# Nanobody variants against a Caenorhabditis VPS37 C-terminal domain-containing protein

Target sequence: MATQLEAMHMELARMDQELADLEVQLVDAHNDFDEFVGDFIDRGLPIQEGDFPDFLEHVDRIITLKERQNALEDRKAALERRVSDSCLVSPCPRLF

Starting nanobody (the binder), numbered sequentially along the chain: QVQLQESGGGLEQPGGSLRLSCATSGVTFSLNVIGWYRQAPGKQRELVATFTLDDDTLYADFVEGRFTISRDNAKNTVYLQMNGLRPEDTAVYYCHAGTRDRARGRLLEYWGQGTQVTVSS

The two are predicted to dock like this:
Amino acid sequence: MATQLEAMHMELARMDQELADLEVQLVDAHNDFDEFVGDFIDRGLPIQEGDFPDFLEHVDRIITLKERQNALEDRKAALERRVSDSCLVSPCPRLF
Amino acid sequence: QVQLQESGGGLEQPGGSLRLSCATSGVTFSLNVIGWYRQAPGKQRELVATFTLDDDTLYADFVEGRFTISRDNAKNTVYLQMNGLRPEDTAVYYCHAGTRDRARGRLLEYWGQGTQVTVSS
Repeated sequence: MATQLEAMHMELARMDQELADLEVQLVDAHNDFDEFVGDFIDRGLPIQEGDFPDFLEHVDRIITLKERQNALEDRKAALERRVSDSCLVSPCPRLF
Repeated sequence: QVQLQESGGGLEQPGGSLRLSCATSGVTFSLNVIGWYRQAPGKQRELVATFTLDDDTLYADFVEGRFTISRDNAKNTVYLQMNGLRPEDTAVYYCHAGTRDRARGRLLEYWGQGTQVTVSS
């Protein structure tokens, strides 16, 4: 039978992939925001109220991704503690 | 109900200083973006300074280091310290806040009533 420990390690691997995907999205979102602001600087134009919906969308995307990243990191840390506790009866393989 | 109330505007001479205040009330959620816009007659409101993420700040180019945005979370108040005032800074200054209502997938924006700043010799 697949063990609970094997299932936990599979879930940790999935969480690591999700964290990697979120980091790429965060880098992209920051670059998009910097480009949005930089376009106004390059043109010598002020950001005006008509631009605010787009401005807020960039900020909101970054906030949303960061919240998801933080939540997933918390869930991962909790599962890592459960894996460590399960190793009291047998050695765990070293993880990278 | 969310309300933004500006104060601190007035008449100043060039090179003078003013401190604008924006008191917030009725907030049941975090305001993600809060700052200042200004509107001169016949123009669209333009960004002056705003808080963005994690107390990061953004200033318009025309500020040229003369204005400073700050906040006092205990008082639910955002400030704009305006130094080195110029006639072209004459405008109505508005406090503006925004957040996204993720439950409804819509933007929520809030505007104050505005405070007049006039800079003349």

All structures and outcomes here come from computational prediction, and none was measured in a laboratory.

## L58I/R102K/L107G

In the starting binder, Leu58 of CDR2 lay against target Val37 and Phe55. In CDR3, Arg102 bonded to target Thr64 and Glu67, and Leu107 touched target Leu56. Predicted binding after L58I/R102K/L107G was worse than that of the parent sequence, which was kept. The variant could not be placed reliably, and no single substitution could be blamed.

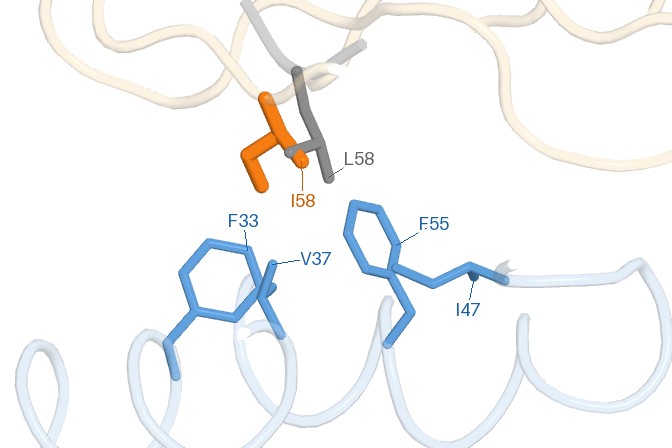
L58I near target Phe33, Val37, Ile47 and Phe55, with the old side chain gray, the new one orange and target residues blue. In every panel, a dashed line is a polar contact in that particular model; a bond that most other predictions lack is treated as absent in the text.

## T52I

Binder Thr52, in CDR2, only grazed target Phe55. With T52I, affinity was predicted to rise, and this variant became the parent sequence. Ile52 rested against target Phe33 and Val59, and the pose shifted, bringing binder Leu31 onto target Lys66 and Glu67. Exchanging a hydroxyl for more hydrocarbon probably suited this nonpolar patch.

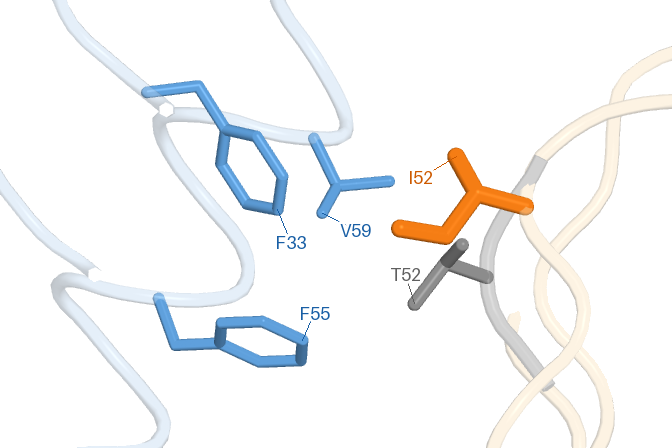
T52I with target Phe33, Phe55 and Val59.

## E109I

Binder Glu109, in CDR3, lay against target Leu56. The E109I mutant looked like a step backward in the prediction and was dropped. Ile109 met target Phe52 instead, and the pose moved, taking binder Leu31 away from target Lys66 and Glu67. Branching close to the backbone may have fitted poorly here.

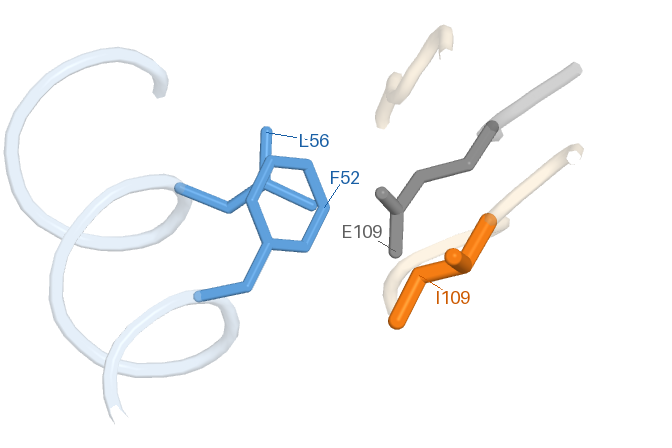
E109I with target Phe52 and Leu56.

## L31H

Binder Leu31, in CDR1, touched target Lys66 and Glu67. Under L31H, predicted affinity hardly moved, so the parent sequence stayed. His31 kept the contact with Glu67, gave up Lys66 and hydrogen-bonded to target Asn70. This polar edge of the site seemed to accept either side chain.

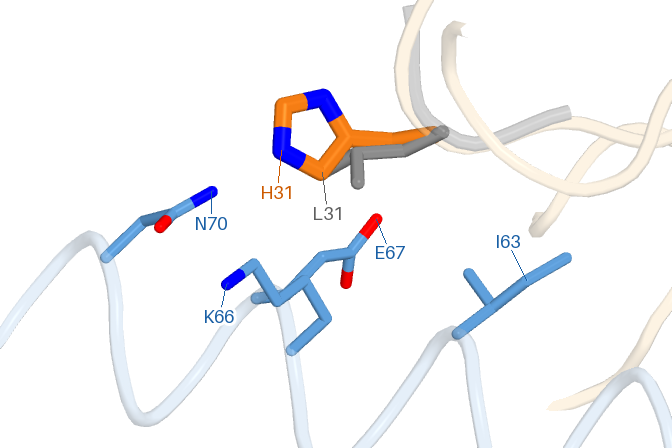
L31H with target Ile63, Lys66, Glu67 and Asn70.

## R102Y

Binder Arg102 now only brushed target Glu67. Introducing R102Y left predicted affinity about the same, and it was not adopted. Tyr102 hydrogen-bonded to Glu67, but binder Leu31 lost its contacts, so gains and losses may have cancelled.

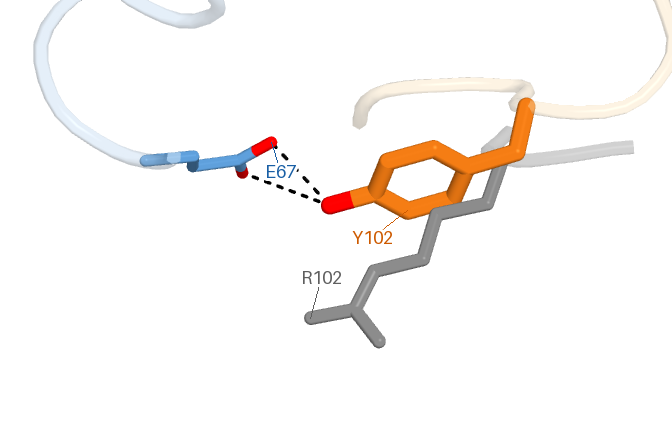
R102Y with target Glu67.

## L58R/R106F/L107T

Binder Leu58 covered target Val37 and Phe55. In CDR3, Arg106 skimmed target Asp60, while Leu107 lay against target Asp60 and Ile63. Modelled binding after L58R/R106F/L107T was far worse than that of the parent sequence, and the set was discarded.

Arg58 touched target Phe33 and formed a salt bridge with target Asp34. Phe106 met Asp60 and Ile63, with a backbone hydrogen bond to Asp60, while Thr107 made no lasting contact. The new bonds may not have repaid the loss of both leucines' packing, though the effects were not separated.

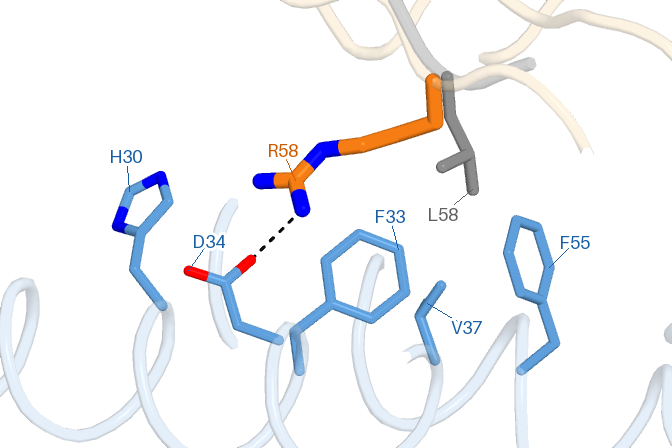
L58R with target His30, Phe33, Asp34, Val37 and Phe55.

## L107Y

Binder Leu107 sat against target Asp60 and Ile63. With L107Y, affinity was expected to fall, and the leucine stayed. Tyr107 touched target Leu56 and Asp60 but left Ile63, and binder Arg100 lost its hydrogen bond to target Thr64. The ring's hydroxyl may have been awkward to accommodate on this partly nonpolar surface.

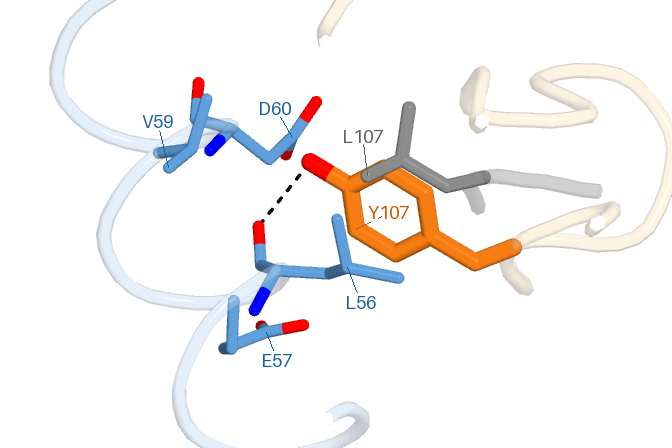
L107Y with target Leu56, Glu57, Val59 and Asp60, the old binder laid onto the new pose.

## E109L

Binder Glu109 rested on target Leu56. The E109L mutant looked like a wash in the prediction and was not kept. Leu109 held the same contact, suggesting that the charge was dispensable. Leucine, like glutamate, is unbranched at its first side-chain carbon, which might explain why it was tolerated where isoleucine was not.

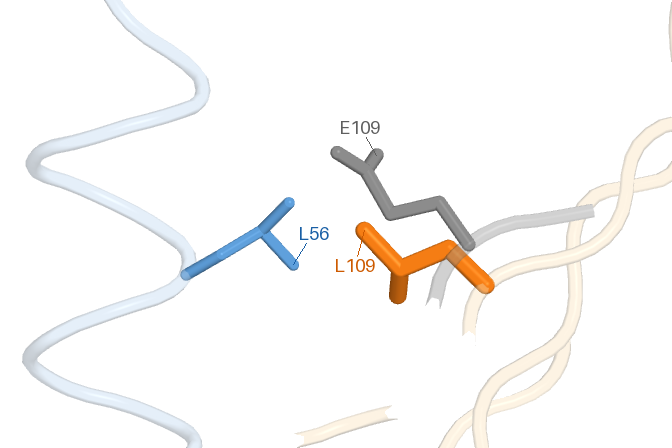
E109L with target Leu56.

## T50M/L58W/R100K

In CDR2, binder Thr50 lightly touched target Phe55, and Leu58 covered target Val37 and Phe55. In CDR3, Arg100 formed salt bridges with target Asp60 and Glu67 and a hydrogen bond with target Thr64. Under T50M/L58W/R100K, predicted affinity dropped sharply, and the parent sequence stood.

No dependable complex emerged. The larger CDR2 residues could have crowded Phe55, or lysine could have failed to span arginine's partners, but this variant could not distinguish the two.

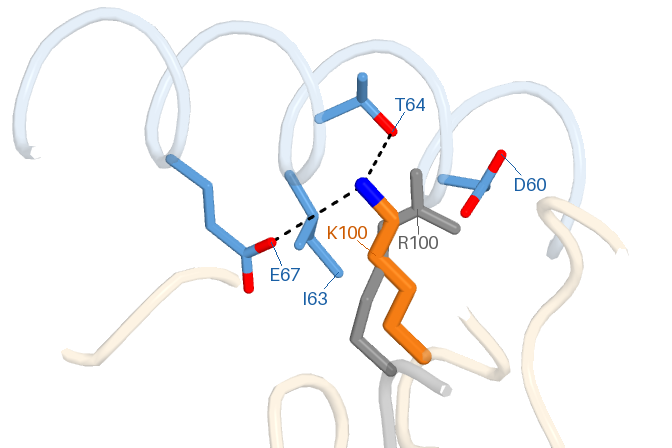
R100K with target Asp60, Ile63, Thr64 and Glu67.

## N32M

Binder Asn32, in CDR1, made marginal contact with target Ile63. Introducing N32M lowered predicted affinity, so it was set aside. Met32 reached target Leu56, Val59, Asp60 and Ile63, but binder Leu31 lost its contacts and binder Arg45 left target Phe52. The longer side chain may have gained its packing at the expense of the surrounding fit.

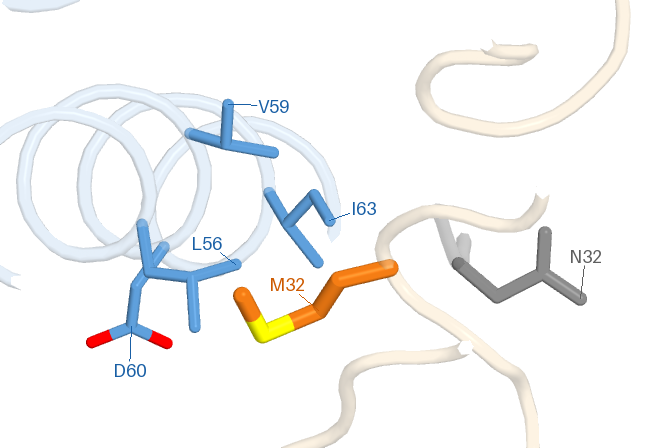
N32M with target Leu56, Val59, Asp60 and Ile63.

## L31Y/R100I/L107F

Binder Leu31 touched target Lys66 and Glu67, Arg100 bonded to target Asp60, Thr64 and Glu67, and Leu107 met target Asp60 and Ile63. Computed binding after L31Y/R100I/L107F was much worse than that of the parent sequence, and none was carried forward. The binder's position was left uncertain. Isoleucine cannot make arginine's polar bonds, a plausible cause that this variant did not isolate.

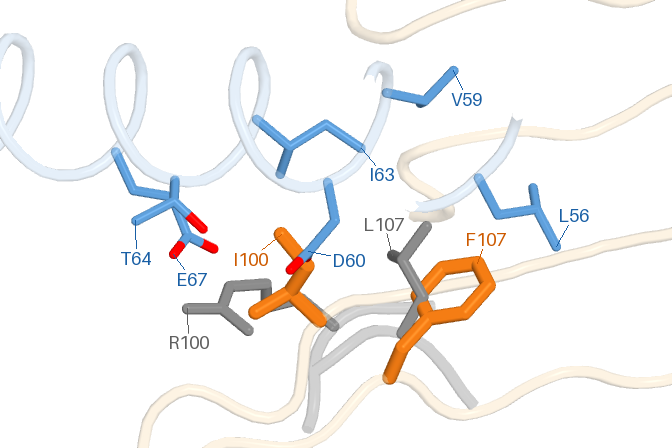
R100I/L107F with target Leu56, Val59, Asp60, Ile63, Thr64 and Glu67, the variant laid onto the earlier design's pose.

## R100Y

Binder Arg100 linked target Asp60, Thr64 and Glu67. With R100Y, affinity was predicted to fall steeply, and the arginine was retained. This substitution alone left the binder without a credible placement. Arginine's long reach and positively charged, multi-donor tip probably suited the two acidic residues, a reading consistent with the lysine and isoleucine variants.

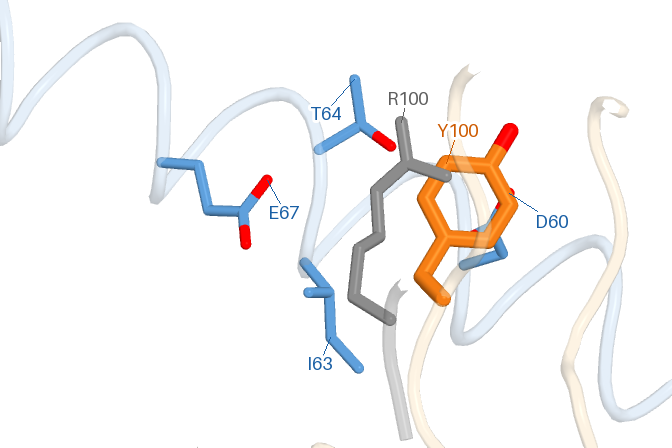
R100Y with target Asp60, Ile63, Thr64 and Glu67, the variant laid onto the earlier design's pose.

## H96R

Binder His96, in CDR3, touched target Leu56. The H96R mutant looked about even with the parent sequence in the prediction and did not replace it. Arg96 also lay against Leu56 and formed no salt bridge, so its charge apparently added little.

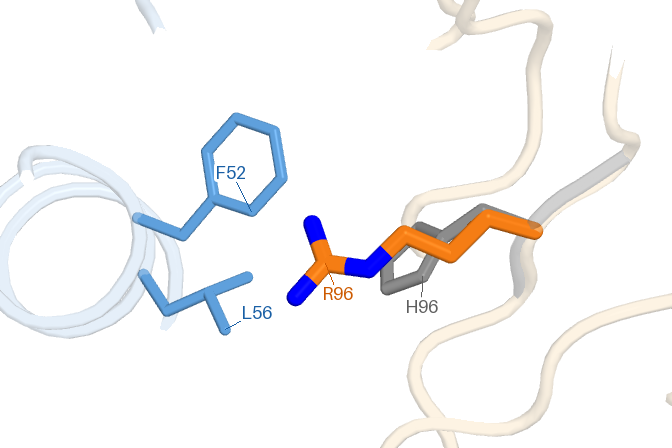
H96R with target Phe52 and Leu56.

## V33I

Binder Val33, in CDR1, contacted target Val59. Under V33I, predicted affinity moved upward, and the variant became the parent sequence. Ile33 kept Val59 and also reached target Phe55, although binder Leu31 lost its contacts. The extra carbon probably filled space on the hydrophobic helix face while preserving valine's branching.

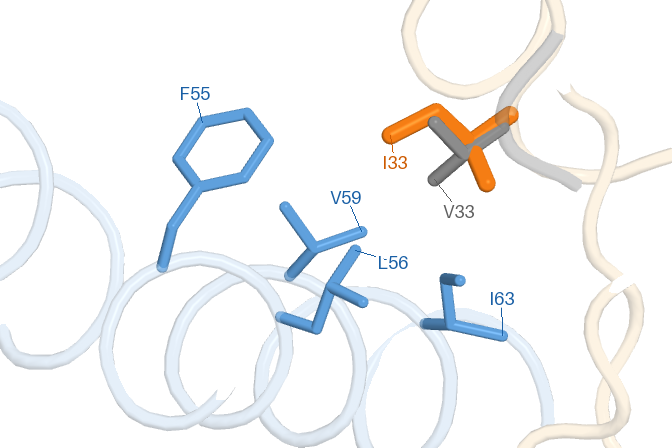
V33I with target Phe55, Leu56, Val59 and Ile63.

## N32S/L53T/L107F

In the new parent sequence, binder Asn32 touched target Ile63, Leu53 of CDR2 met target Ile63 and Lys66, and Leu107 lay on target Leu56. Introducing N32S/L53T/L107F raised predicted affinity, and all three were carried forward.

The smaller Ser32 and Thr53 only skimmed the target, while Phe107 spread across target Leu56, Asp60 and Ile63. Binder Leu31 regained its contacts, and binder Ile33 added Leu56. Trimming two side chains may have let their neighbors settle, but this variant alone could not divide the credit.

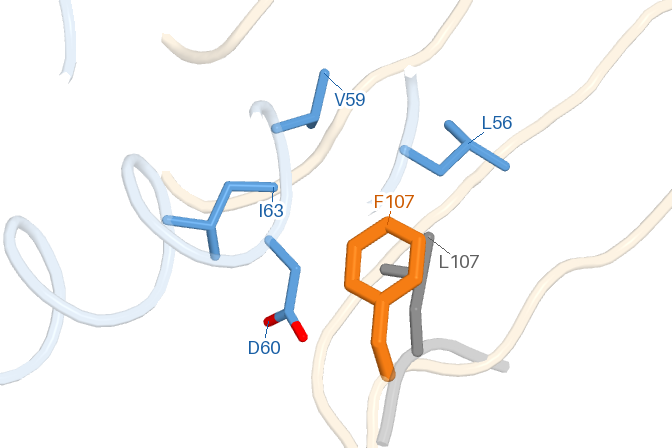
L107F with target Leu56, Val59, Asp60 and Ile63.

## T53W

Binder Thr53 lightly brushed target Ile62, Ile63 and Lys66. Predicted binding after T53W was worse than that of the parent sequence, which was kept. Trp53 touched target His30, Phe33, Val59, Ile62 and Lys66, and binder Asp54 gained a salt bridge with Lys66. These added contacts did not explain the decline, though the bulky ring may have strained the fit.

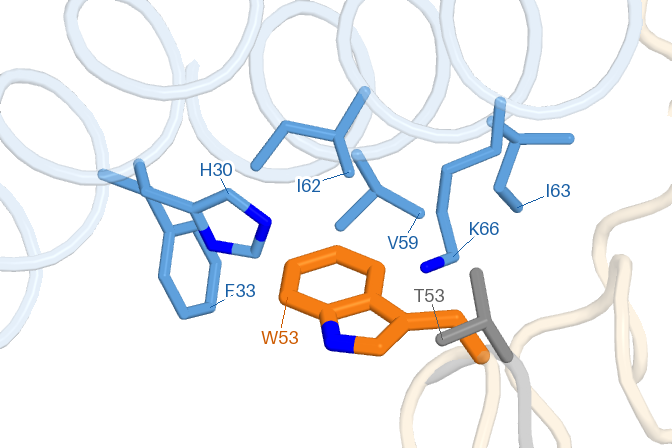
T53W with target His30, Phe33, Val59, Ile62, Ile63 and Lys66.

## T53L

T53L restored the binder's original leucine where Thr53 grazed target Ile62, Ile63 and Lys66. Affinity was predicted to fall greatly, so threonine stayed. Leu53 pressed more closely on those same residues, which gave no clear reason for the loss.

The reversion showed that Thr53 mattered to the prediction alongside Ser32 and Phe107. A small or polar residue seemed preferred, although size alone could not explain why leucine fared worse than tryptophan.

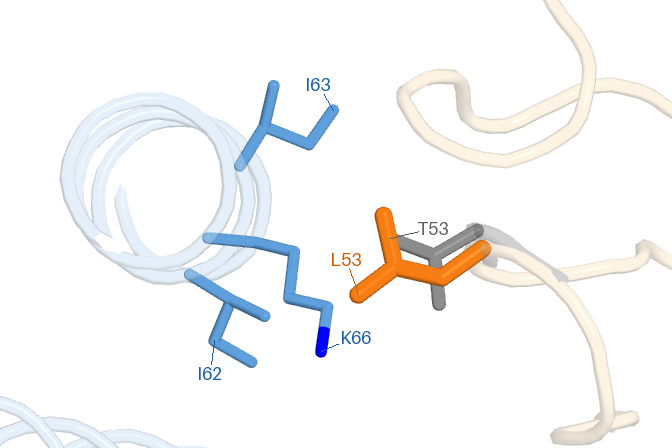
T53L with target Ile62, Ile63 and Lys66.

## The resulting design

The best design carried N32S/V33I/T52I/L53T/L107F. It was predicted to bind far better than the starting nanobody, and its interface was modelled with confidence.

Final sequence: QVQLQESGGGLEQPGGSLRLSCATSGVTFSLSIIGWYRQAPGKQRELVATFITDDDTLYADFVEGRFTISRDNAKNTVYLQMNGLRPEDTAVYYCHAGTRDRARGRFLEYWGQGTQVTVSS

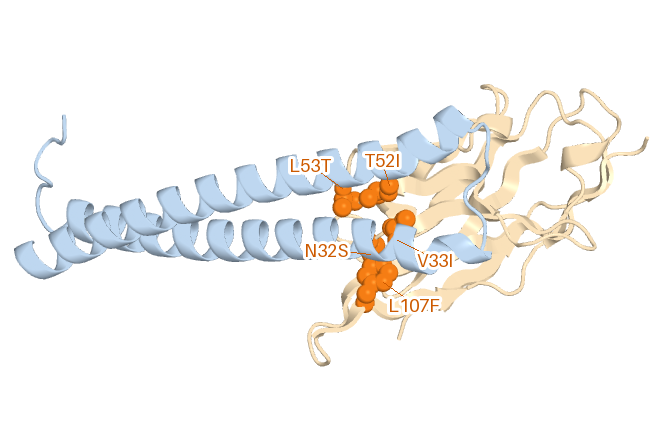
The whole final complex, with the target pale blue, the binder pale orange and side chains that differ from the start as orange spheres.

## What the predictions favored

The predictions favored medium-sized hydrophobic side chains against the target's helical patch of Phe33, Val37, Phe55, Leu56 and Val59. Isoleucine at binder positions 33 and 52 each helped as a single substitution. Binder Leu58 covered Val37 and Phe55, and every variant replacing it lost ground, though always with other substitutions present. Binder Phe107 spanned Leu56, Asp60 and Ile63 in the best design, but its own contribution was never isolated.

The clearest polar preference was for binder Arg100, bridging target Asp60, Thr64 and Glu67. Binder framework residues 44 to 47 lay along target Pro46 to Gly50, making backbone hydrogen bonds, while binder Tyr37 and Trp111 covered target Phe52. These framework positions were never varied.

Binder positions 31, 96, 102 and 109 each tolerated a substitution without predicted gain. In the final background, the predictions favored threonine at binder position 53 over leucine or tryptophan. They also argued against replacing Arg100 and against Met32, Tyr107 and Ile109 in the binder. A side chain that touched more of the target did not necessarily improve predicted binding.